Interviewer: An exposed proline, set in a strand just after an arginine and a phenylalanine, marks this site on a DUF3892 domain-containing protein from Chloroflexota. The target sequence is: MGTKKLDGLVEAVRYGPDGDIVAVRMYERRGPTYSDSKIISREELVKRLKKGQTIVAGERKMYLASTFQVRFPIRLAGEKGREKLVTTQETPPPHDQLDGVPVF

The binder is a nanobody, numbered sequentially along its chain, and it starts as: EVQLVESGGGLVQAGGSLRLSCAASGSSFRINPMGWYRQAPGKQRVVVASIDSEGRTLYSNSVKGRFTISRDNAKNTVYLQMNSLKPEDTAVYYCWLIGEDLYMYWGQGTQVTVSS

Predicted complex (target, then binder):
């Protein structure tokens, strides 16, 4: 059995022309609160996941006193140096694939 | 302290069915999404299915159409109905949840073994 705090929440993803992610829009934990959303590069997102950060997909419910609706975890799949950003894929896809995350 | 208790695993022949359950207790917070991971020997842990507090689901492509996730909010329990089981579904299945405390919790897992 285990436990780990959430470090970030991705609300949207942007794919580049090669099919891999170029950026995500996400909220970050800052102590007991979360930041405003900001654009995080693929490189930075991968770095945070490699450091063991727990990052999930979800959305901010602005009309409900700034609560968050968390949906599912995001993770890396594949070999070191060739990881892909995924949600549910057991085998790393040829390009990043965050099924269920809105595109912006 | 939060406790997650999985049940329903075991040995089953290909084509068979199992129903996994996971009850959460000891939380002082409302539960947001719940779901299931699995980890087969030599593989990374992957999300099999998730269900959020609004009832929206997400399934891995390998289980879509065969597995159904559901939850009982009154009992803080998540279920995974696994039909048409294949040997490739053999894994340890972990239940997980994320609370409004913004922590992720997961259980000890239950073994599912599908023989040919």
């Amino acid at each position: 059995m285990g436990t780990k705090k959430l470090d970030g929440l991705v609300e949207a993803v942007r794919y580049g022309p090669d099919g891999d992610i170029v950026a995500v829009r996400m909220y970050e934990r800052r102590g007991p609160t979360y930041s405003d959303s900001k654009i995080i590069s693929r490189e930075e997102l991968v770095k945070r996941l490699k450091k063991g950060q727990t990052i999930v997909a979800g959305e901010r419910k602005m009309y409900l006193a700034s609560t968050f609706q968390v949906r599912f975890p995001i993770r890396l799949a594949g070999e070191k140096g060739r990881e892909k950003l995924v949600t549910t894929q057991e085998t790393p896809p040829p390009h990043d694939q965050l099924d269920g995350v809105p595109v912006f | 302290e939060v406790q997650l208790v999985e049940s329903g695993g075991g040995l089953v022949q290909a084509g068979g069915s199992l129903r996994l359950s996971c009850a959460a207790s000891g939380s002082s917070f409302r539960i947001n999404p719940m779901g299931w991971y699995r980890q087969a020997p030599g593989k990374q842990r992957v999300v099999v299915a998730s269900i959020d507090s609004e009832g929206r689901t997400l399934y891995s492509n390998s289980v879509k159409g065969r597995f159904t996730i559901s939850r009982d909010n009154a009992k803080n329990t998540v279920y995974l109905q696994m039909n048409s089981l294949k040997p490739e579904d053999t894994a340890v299945y972990y239940c997980w949840l994320i609370g409004e405390d913004l922590y992720m919790y997961w259980g000890q897992g239950t073994q599912v073994t599908v023989s040919s």

Designer: All the structures and binding outcomes here are computed, not measured.

Interviewer: If Y105S, in CDR3, is the only change to the starting design, does predicted binding stay the same?

Designer: No, it falls sharply. The binder's Tyr105 rests against the target's Thr3. Serine hydrogen-bonds to that threonine instead, which apparently cannot replace the ring's broad surface. The binder's Asn32 also loses some contact.

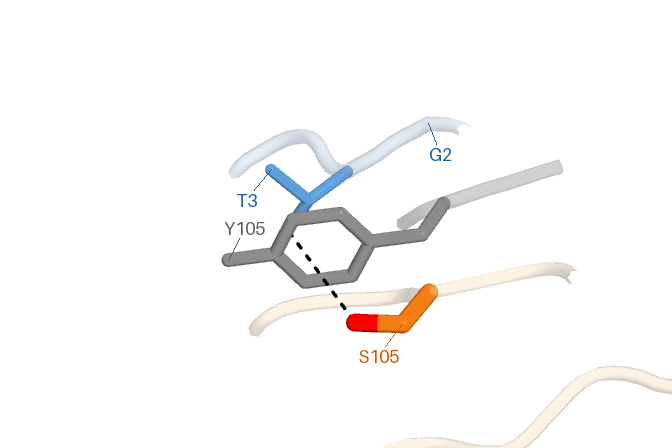
Y105S beside target Gly2 and Thr3, with the old side chain gray, the new one orange and target residues blue. Only one of the repeated predictions is pictured each time, with dashes for its possible hydrogen bonds; the text goes by what most predictions agree on, which may be fewer bonds.

Interviewer: Suppose the working design acquires N32S, in CDR1. Which way does binding move?

Designer: Far downward, the prediction says. The binder's Asn32 hydrogen-bonds to the target's Gln69 and to the backbone of Phe68 and Val70. Serine keeps no steady contact, probably because it lacks the amide's reach.

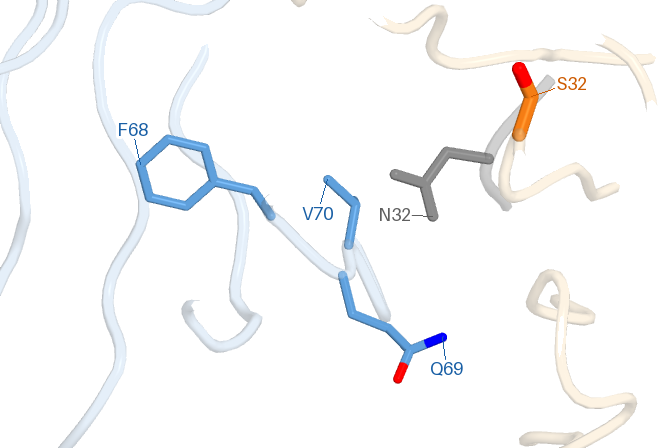
N32S beside target Phe68, Gln69 and Val70.

Interviewer: True or false: I98V, in CDR3, costs some binding.

Designer: False; predicted binding is retained. Isoleucine touches the target's Leu6 and Val70, while the shorter valine reaches only Val70. The binder's Asn32 loosens too, yet the trim seems tolerated. With no gain, it isn't kept.

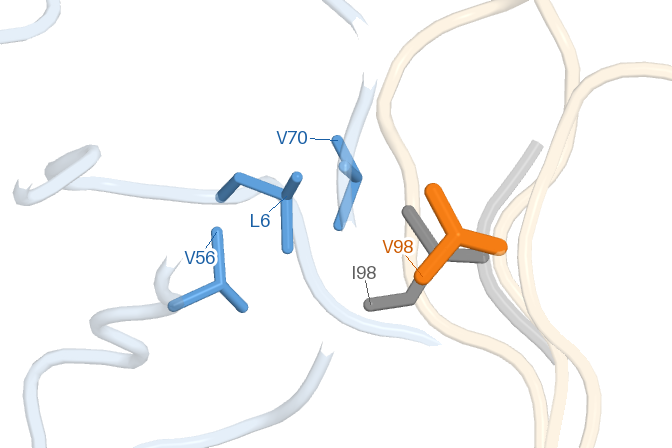
I98V among target Leu6, Val56 and Val70.

Interviewer: With L102K alone, also in CDR3, is binding unchanged?

Designer: Yes, about the same in the model. Lysine keeps the backbone hydrogen bond to the target's Leu6 and the contact with Tyr34, trading side-chain contact with Leu6 for Phe68. Its long carbon stem may stand in for leucine. The working design stays as it is.

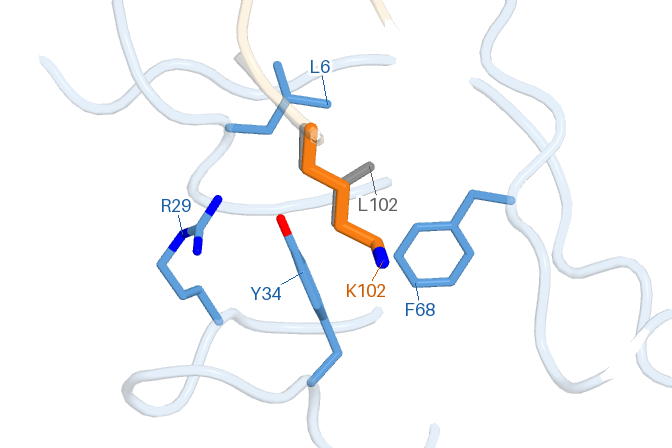
L102K near target Leu6, Tyr34 and Phe68.

Interviewer: Where would F29S, in CDR1, send binding?

Designer: Downward, by prediction. Neither side chain steadily touches the target, but the binder's nearby Asn32 loses its bonds to the target's Phe68 and Gln69. The phenylalanine may support the loop's shape from within.

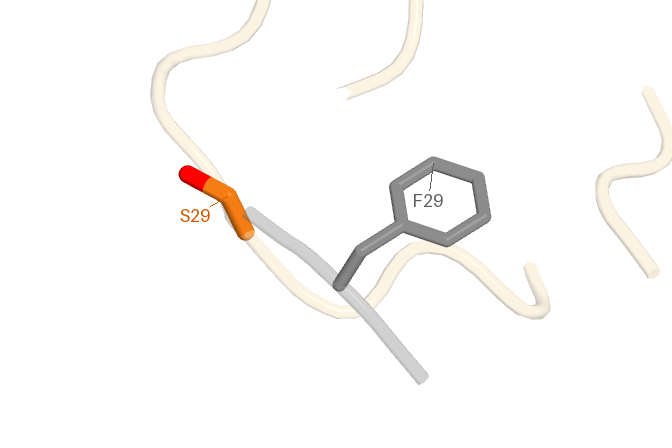
F29S, with the old binder laid onto the new pose and no target residue close enough to draw.

Interviewer: True or false: W96E/Y105G, both in CDR3, loses binding.

Designer: True, a large predicted loss. The binder's Trp96 covered the target's Pro73, and Tyr105 met Thr3. The mutant has no reliable modelled placement, so I can't describe new contacts. Removing both rings plausibly strips away packing surface, but their effects can't be separated.

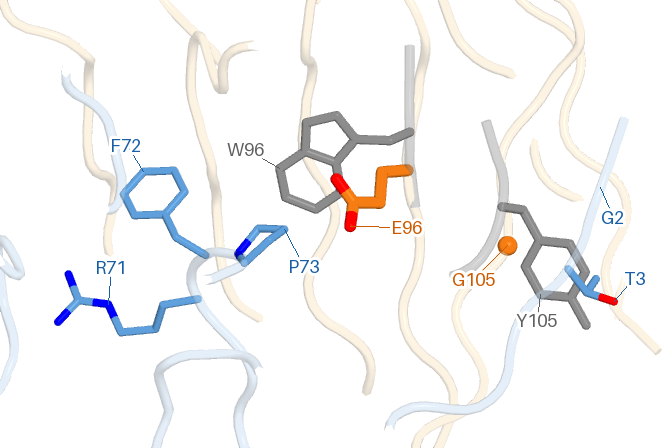
W96E/Y105G with target Thr3, Phe72 and Pro73.

Interviewer: If L102N is the only difference, does binding hold level?

Designer: No, it is predicted to rise, and this becomes the working design. Like leucine, asparagine bonds through its backbone to the target's Leu6 and lies against Leu6 and Tyr34. The contacts don't explain the gain, though this position evidently accepts a polar side chain.

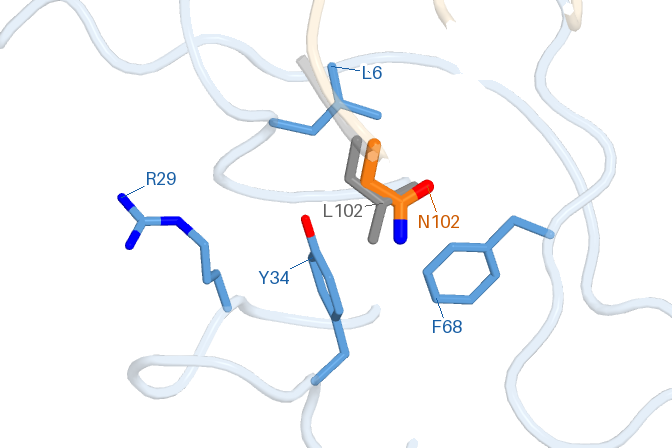
L102N near target Leu6, Arg29 and Tyr34.

Interviewer: Now imagine it picks up M104L, in CDR3. Up or down?

Designer: Steeply down, as computed. Leucine preserves methionine's backbone bonds to the target's Thr3 and Lys4 and adds contact with Thr54. Across the interface, however, the binder's Asn32 lets go of the target's Phe68 and Val70. That distant loss may matter more than the local fit.

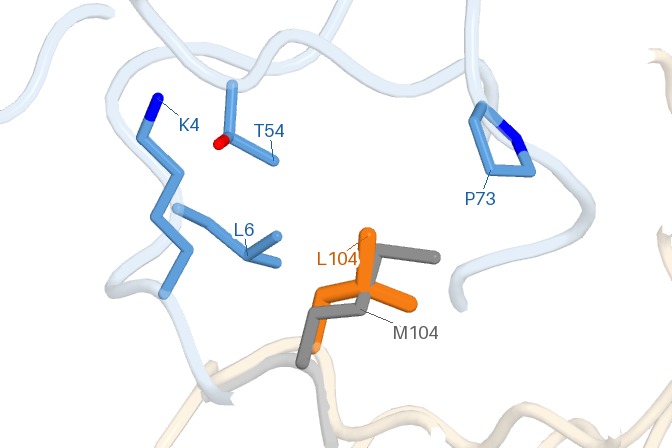
M104L among target Lys4, Leu6, Thr54 and Pro73.

Interviewer: True or false: E54D/M104L, adding a CDR2 swap, costs binding.

Designer: True, and the predicted cost is large. The binder's Glu54 lay against the target's Gln69, near the like-charged Glu59; aspartate instead forms a salt bridge with Lys61. Leu104 holds the backbone bonds, but the binder's Asn32 again disengages. The new charge pair brings no rescue.

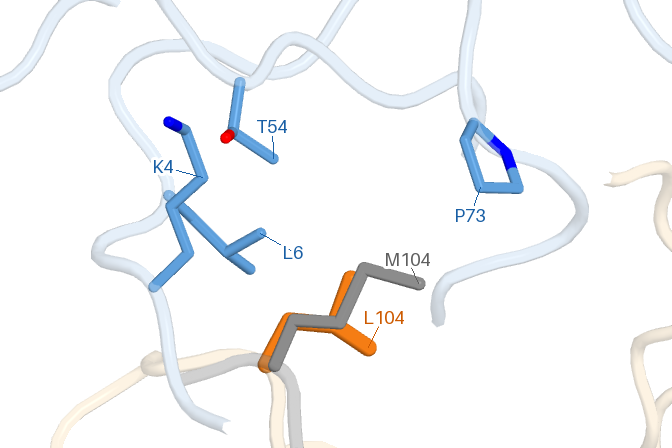
The M104L swap of this mutant, with target Lys4, Thr54 and Pro73.

Interviewer: Would N32H by itself leave binding where it is?

Designer: No, the model has it dropping a long way. Histidine only grazes the target's Phe68, Gln69 and Val70, without asparagine's backbone bonds. Serine is smaller and histidine bulkier, so the amide's geometry seems to count for more than polarity alone.

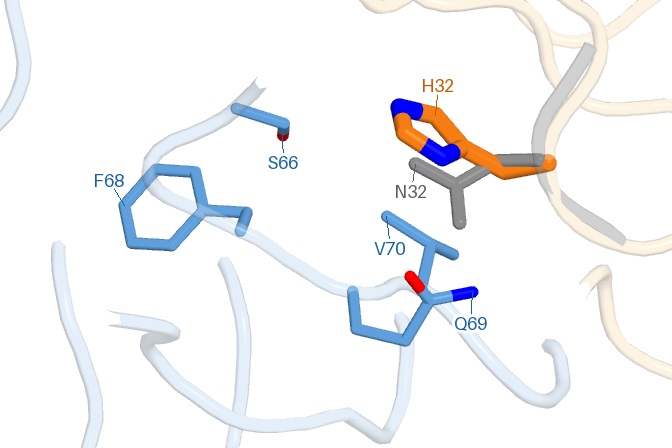
N32H beside target Phe68, Gln69 and Val70.

Interviewer: Which direction for P33A/E54D/I98V/N102L, spanning all three CDRs?

Designer: Upward in the prediction, making it the working design. Ala33 keeps the target's Val70 but gives up proline's contact with Arg71. Asp54 just brushes Gln69, no longer close to Glu59. Val98 still meets Leu6 and Val70, and the restored Leu102 adds Phe68. The binder's Asp52 and Trp96 gain contact with the target's Arg71 and Phe72, respectively. Smaller side chains may let the surfaces settle together, but no single swap can take the credit.

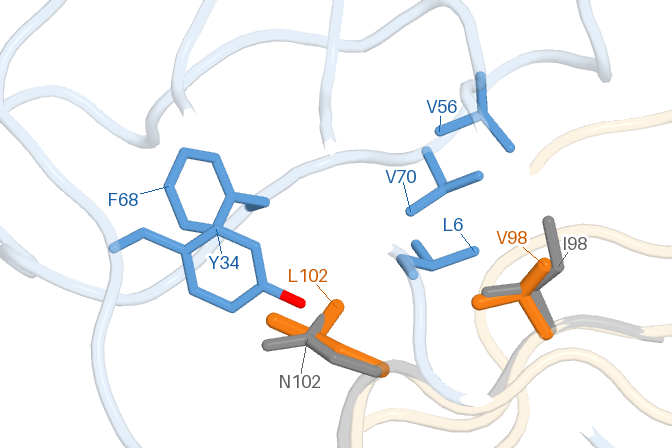
N102L and I98V with target Leu6, Tyr34, Phe68 and Val70.

Interviewer: True or false: N32D/D52H/S53Y/Y103R, again across the CDRs, gives up binding.

Designer: True; predicted binding is far weaker. Asp32 keeps the bond to the target's Val70 backbone but not to Phe68. His52 bonds to Gln69 but forfeits the salt bridge with Arg71, and Tyr53 loses serine's bond to Gln69. Arg103 bonds to Thr3 while bringing positive charge near Lys5. Any of these could contribute.

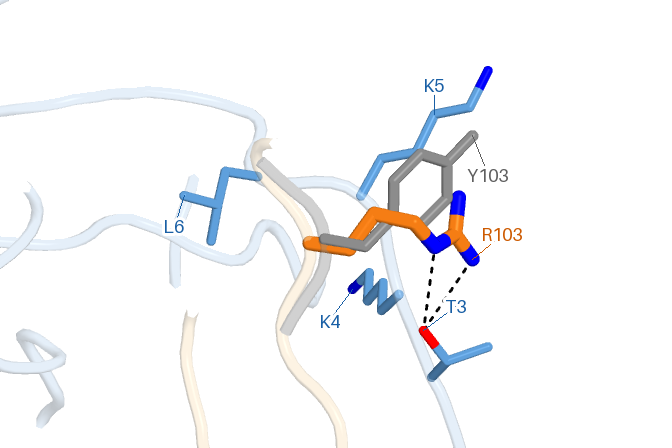
The Y103R swap of this mutant, beside target Thr3, Lys4 and Lys5.

Interviewer: If G99L/M104L, in CDR3, is the only difference, is binding the same?

Designer: Yes, roughly, in the model, so it isn't carried forward. Position 99 has no steady target contact either way. Leu104 keeps its backbone bonds and the target's Thr54, but leaves Pro73. This time the binder's Asn32 stays engaged, suggesting that the effect of M104L depends on the surrounding sequence.

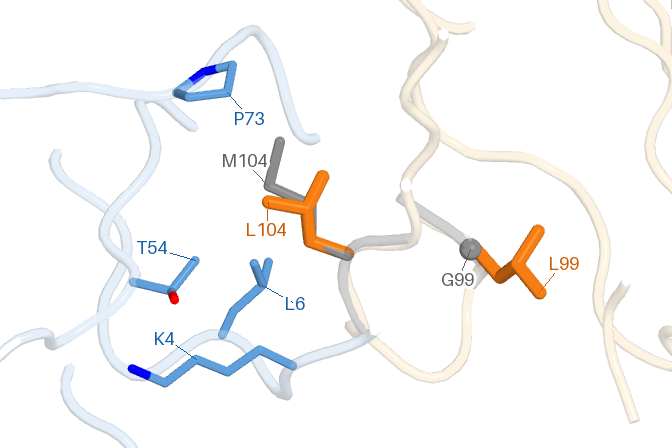
G99L/M104L with target Lys4, Thr54 and Pro73.

Interviewer: Suppose the working design takes A33P/D54E/V98I/Y103R. Where does binding go?

Designer: Well down, computationally. This amounts to the starting sequence plus Arg103. Pro33 regains the target's Arg71, Glu54 pairs with Lys61 but nears Glu59, and Ile98 keeps Leu6 and Val70. Arg103 again sits near the target's Lys5, and the binder's Asn32 detaches. Repulsion may contribute, though the reversions prevent a clean reading.

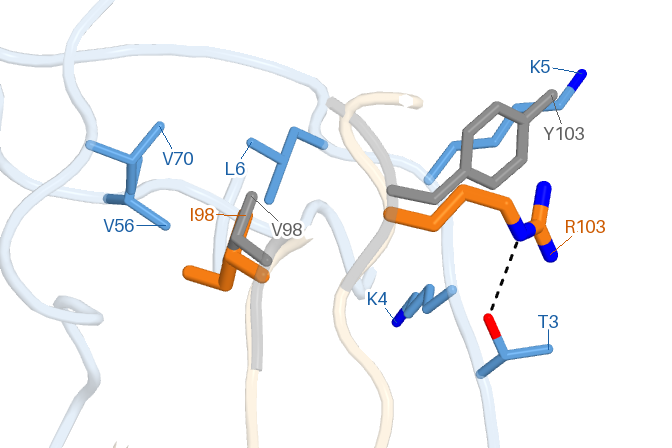
Y103R and V98I with target Lys4, Lys5, Leu6 and Val70.

Interviewer: True or false: E100D/M104L, in CDR3, costs binding.

Designer: False; it gains predicted binding and becomes the working design. Glu100 only skimmed the target's Phe68, and aspartate has no steady contact. Leu104 keeps the backbone bonds and Thr54 while leaving Pro73. The binder's framework Gln44 gains hydrogen bonds to the target's Arg75 and Leu76 backbone, but so it does with G99L/M104L. The contacts leave the gain unexplained.

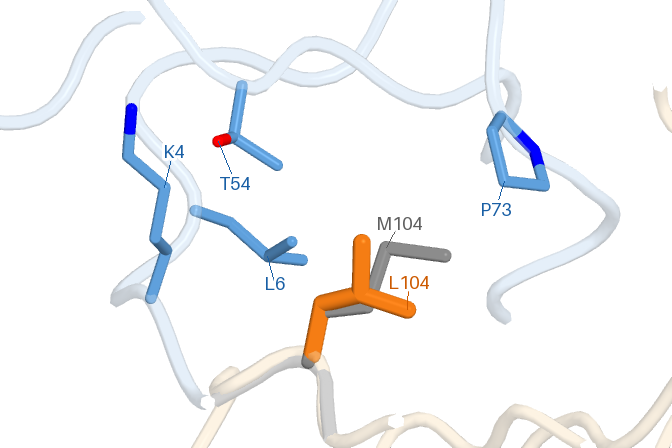
The M104L swap of this mutant, among target Lys4, Leu6, Thr54 and Pro73.

Interviewer: With D52F/V98I/D101G/Y103D, in CDR2 and CDR3, does binding stay put?

Designer: No, it is predicted to fall greatly. Phe52 lies against the target's Val70 and Arg71 but cannot form aspartate's salt bridge. Ile98 keeps valine's contacts. Gly101 gains a backbone bond to the target's Lys5, and Asp103 trades tyrosine's packing for a salt bridge there. The binder shifts, and its framework Tyr37 and Arg38 lose the target's Pro73 and Glu90. The new bonds apparently can't make up for that.

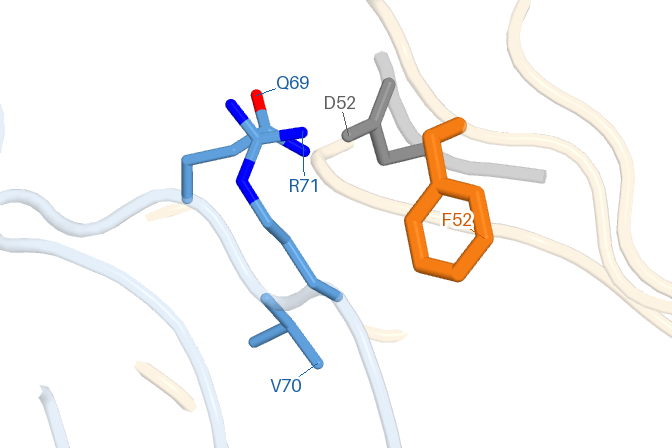
The D52F swap of this mutant, beside target Gln69, Val70 and Arg71.

Interviewer: And if the working design acquires Y103V/Y105F, in CDR3?

Designer: Expected binding moves down. Phe105 still rests on the target's Thr3, but Val103 hardly reaches Lys4 and Lys5, whose long stems suited tyrosine's ring. The binder's Leu104 also loses its backbone bond to Thr3. I suspect the valine, although the missing hydroxyl at 105 isn't excluded.

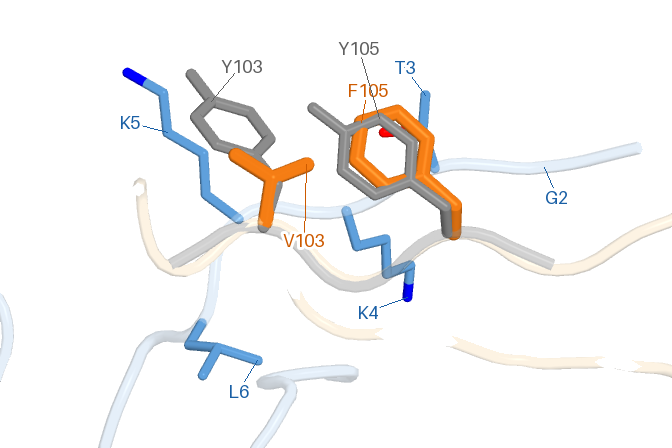
Y103V/Y105F along target Thr3, Lys4 and Lys5.

Interviewer: True or false: N32F/L102I, in CDR1 and CDR3, costs binding.

Designer: True, heavily so in the prediction. Phe32 touches the target's Thr67, and its ring cannot make asparagine's hydrogen bonds. Ile102 keeps Leu6 and Tyr34, leaves Phe68, and adds the target's Arg29, Pro32 and Thr33. Earlier single swaps make position 32 the likelier cause, though it isn't isolated here.

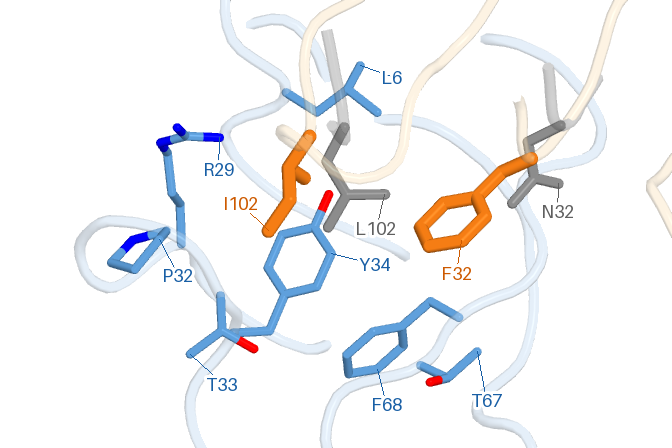
N32F/L102I with target Leu6, Tyr34, Thr67 and Phe68.

Interviewer: Which design comes out best overall?

Designer: The one carrying P33A/E54D/I98V/E100D/M104L. Its predicted binding is far better than the start's, and its interface is modelled with confidence. Its sequence is: EVQLVESGGGLVQAGGSLRLSCAASGSSFRINAMGWYRQAPGKQRVVVASIDSDGRTLYSNSVKGRFTISRDNAKNTVYLQMNSLKPEDTAVYYCWLVGDDLYLYWGQGTQVTVSS

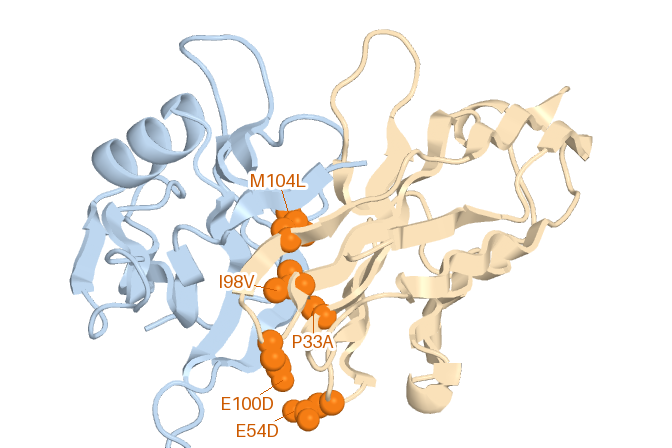
The final complex, with the target pale blue, the binder pale orange and side chains that differ from the start as orange spheres.

Interviewer: So what does this target want from a binder?

Designer: The predictions favor Asn32 bonded to the backbone of the target's Phe68 and Val70, and backbone pairing of binder positions 102, 104 and 106 along the target's Gly2 to Leu6. They favor aromatic surface too: Tyr103 against the target's Lys4 and Lys5, Tyr105 against Thr3, and Trp96 with Tyr37 over Pro73. The best design also keeps Asp52 paired with the target's Arg71 and Arg38 with Glu90, though those pairs are never tested alone.

Position 102 accepts varied side chains. The shorter residues at 33, 54, 98 and 100, and leucine at 104, are favored only in combination. The predictions argue against replacing the binder's Asn32, shrinking its aromatic residues, even Phe29 outside the interface, and probably putting either charge at 103. A new salt bridge or hydrogen bond is no promise of better predicted binding when established contacts are lost along the way.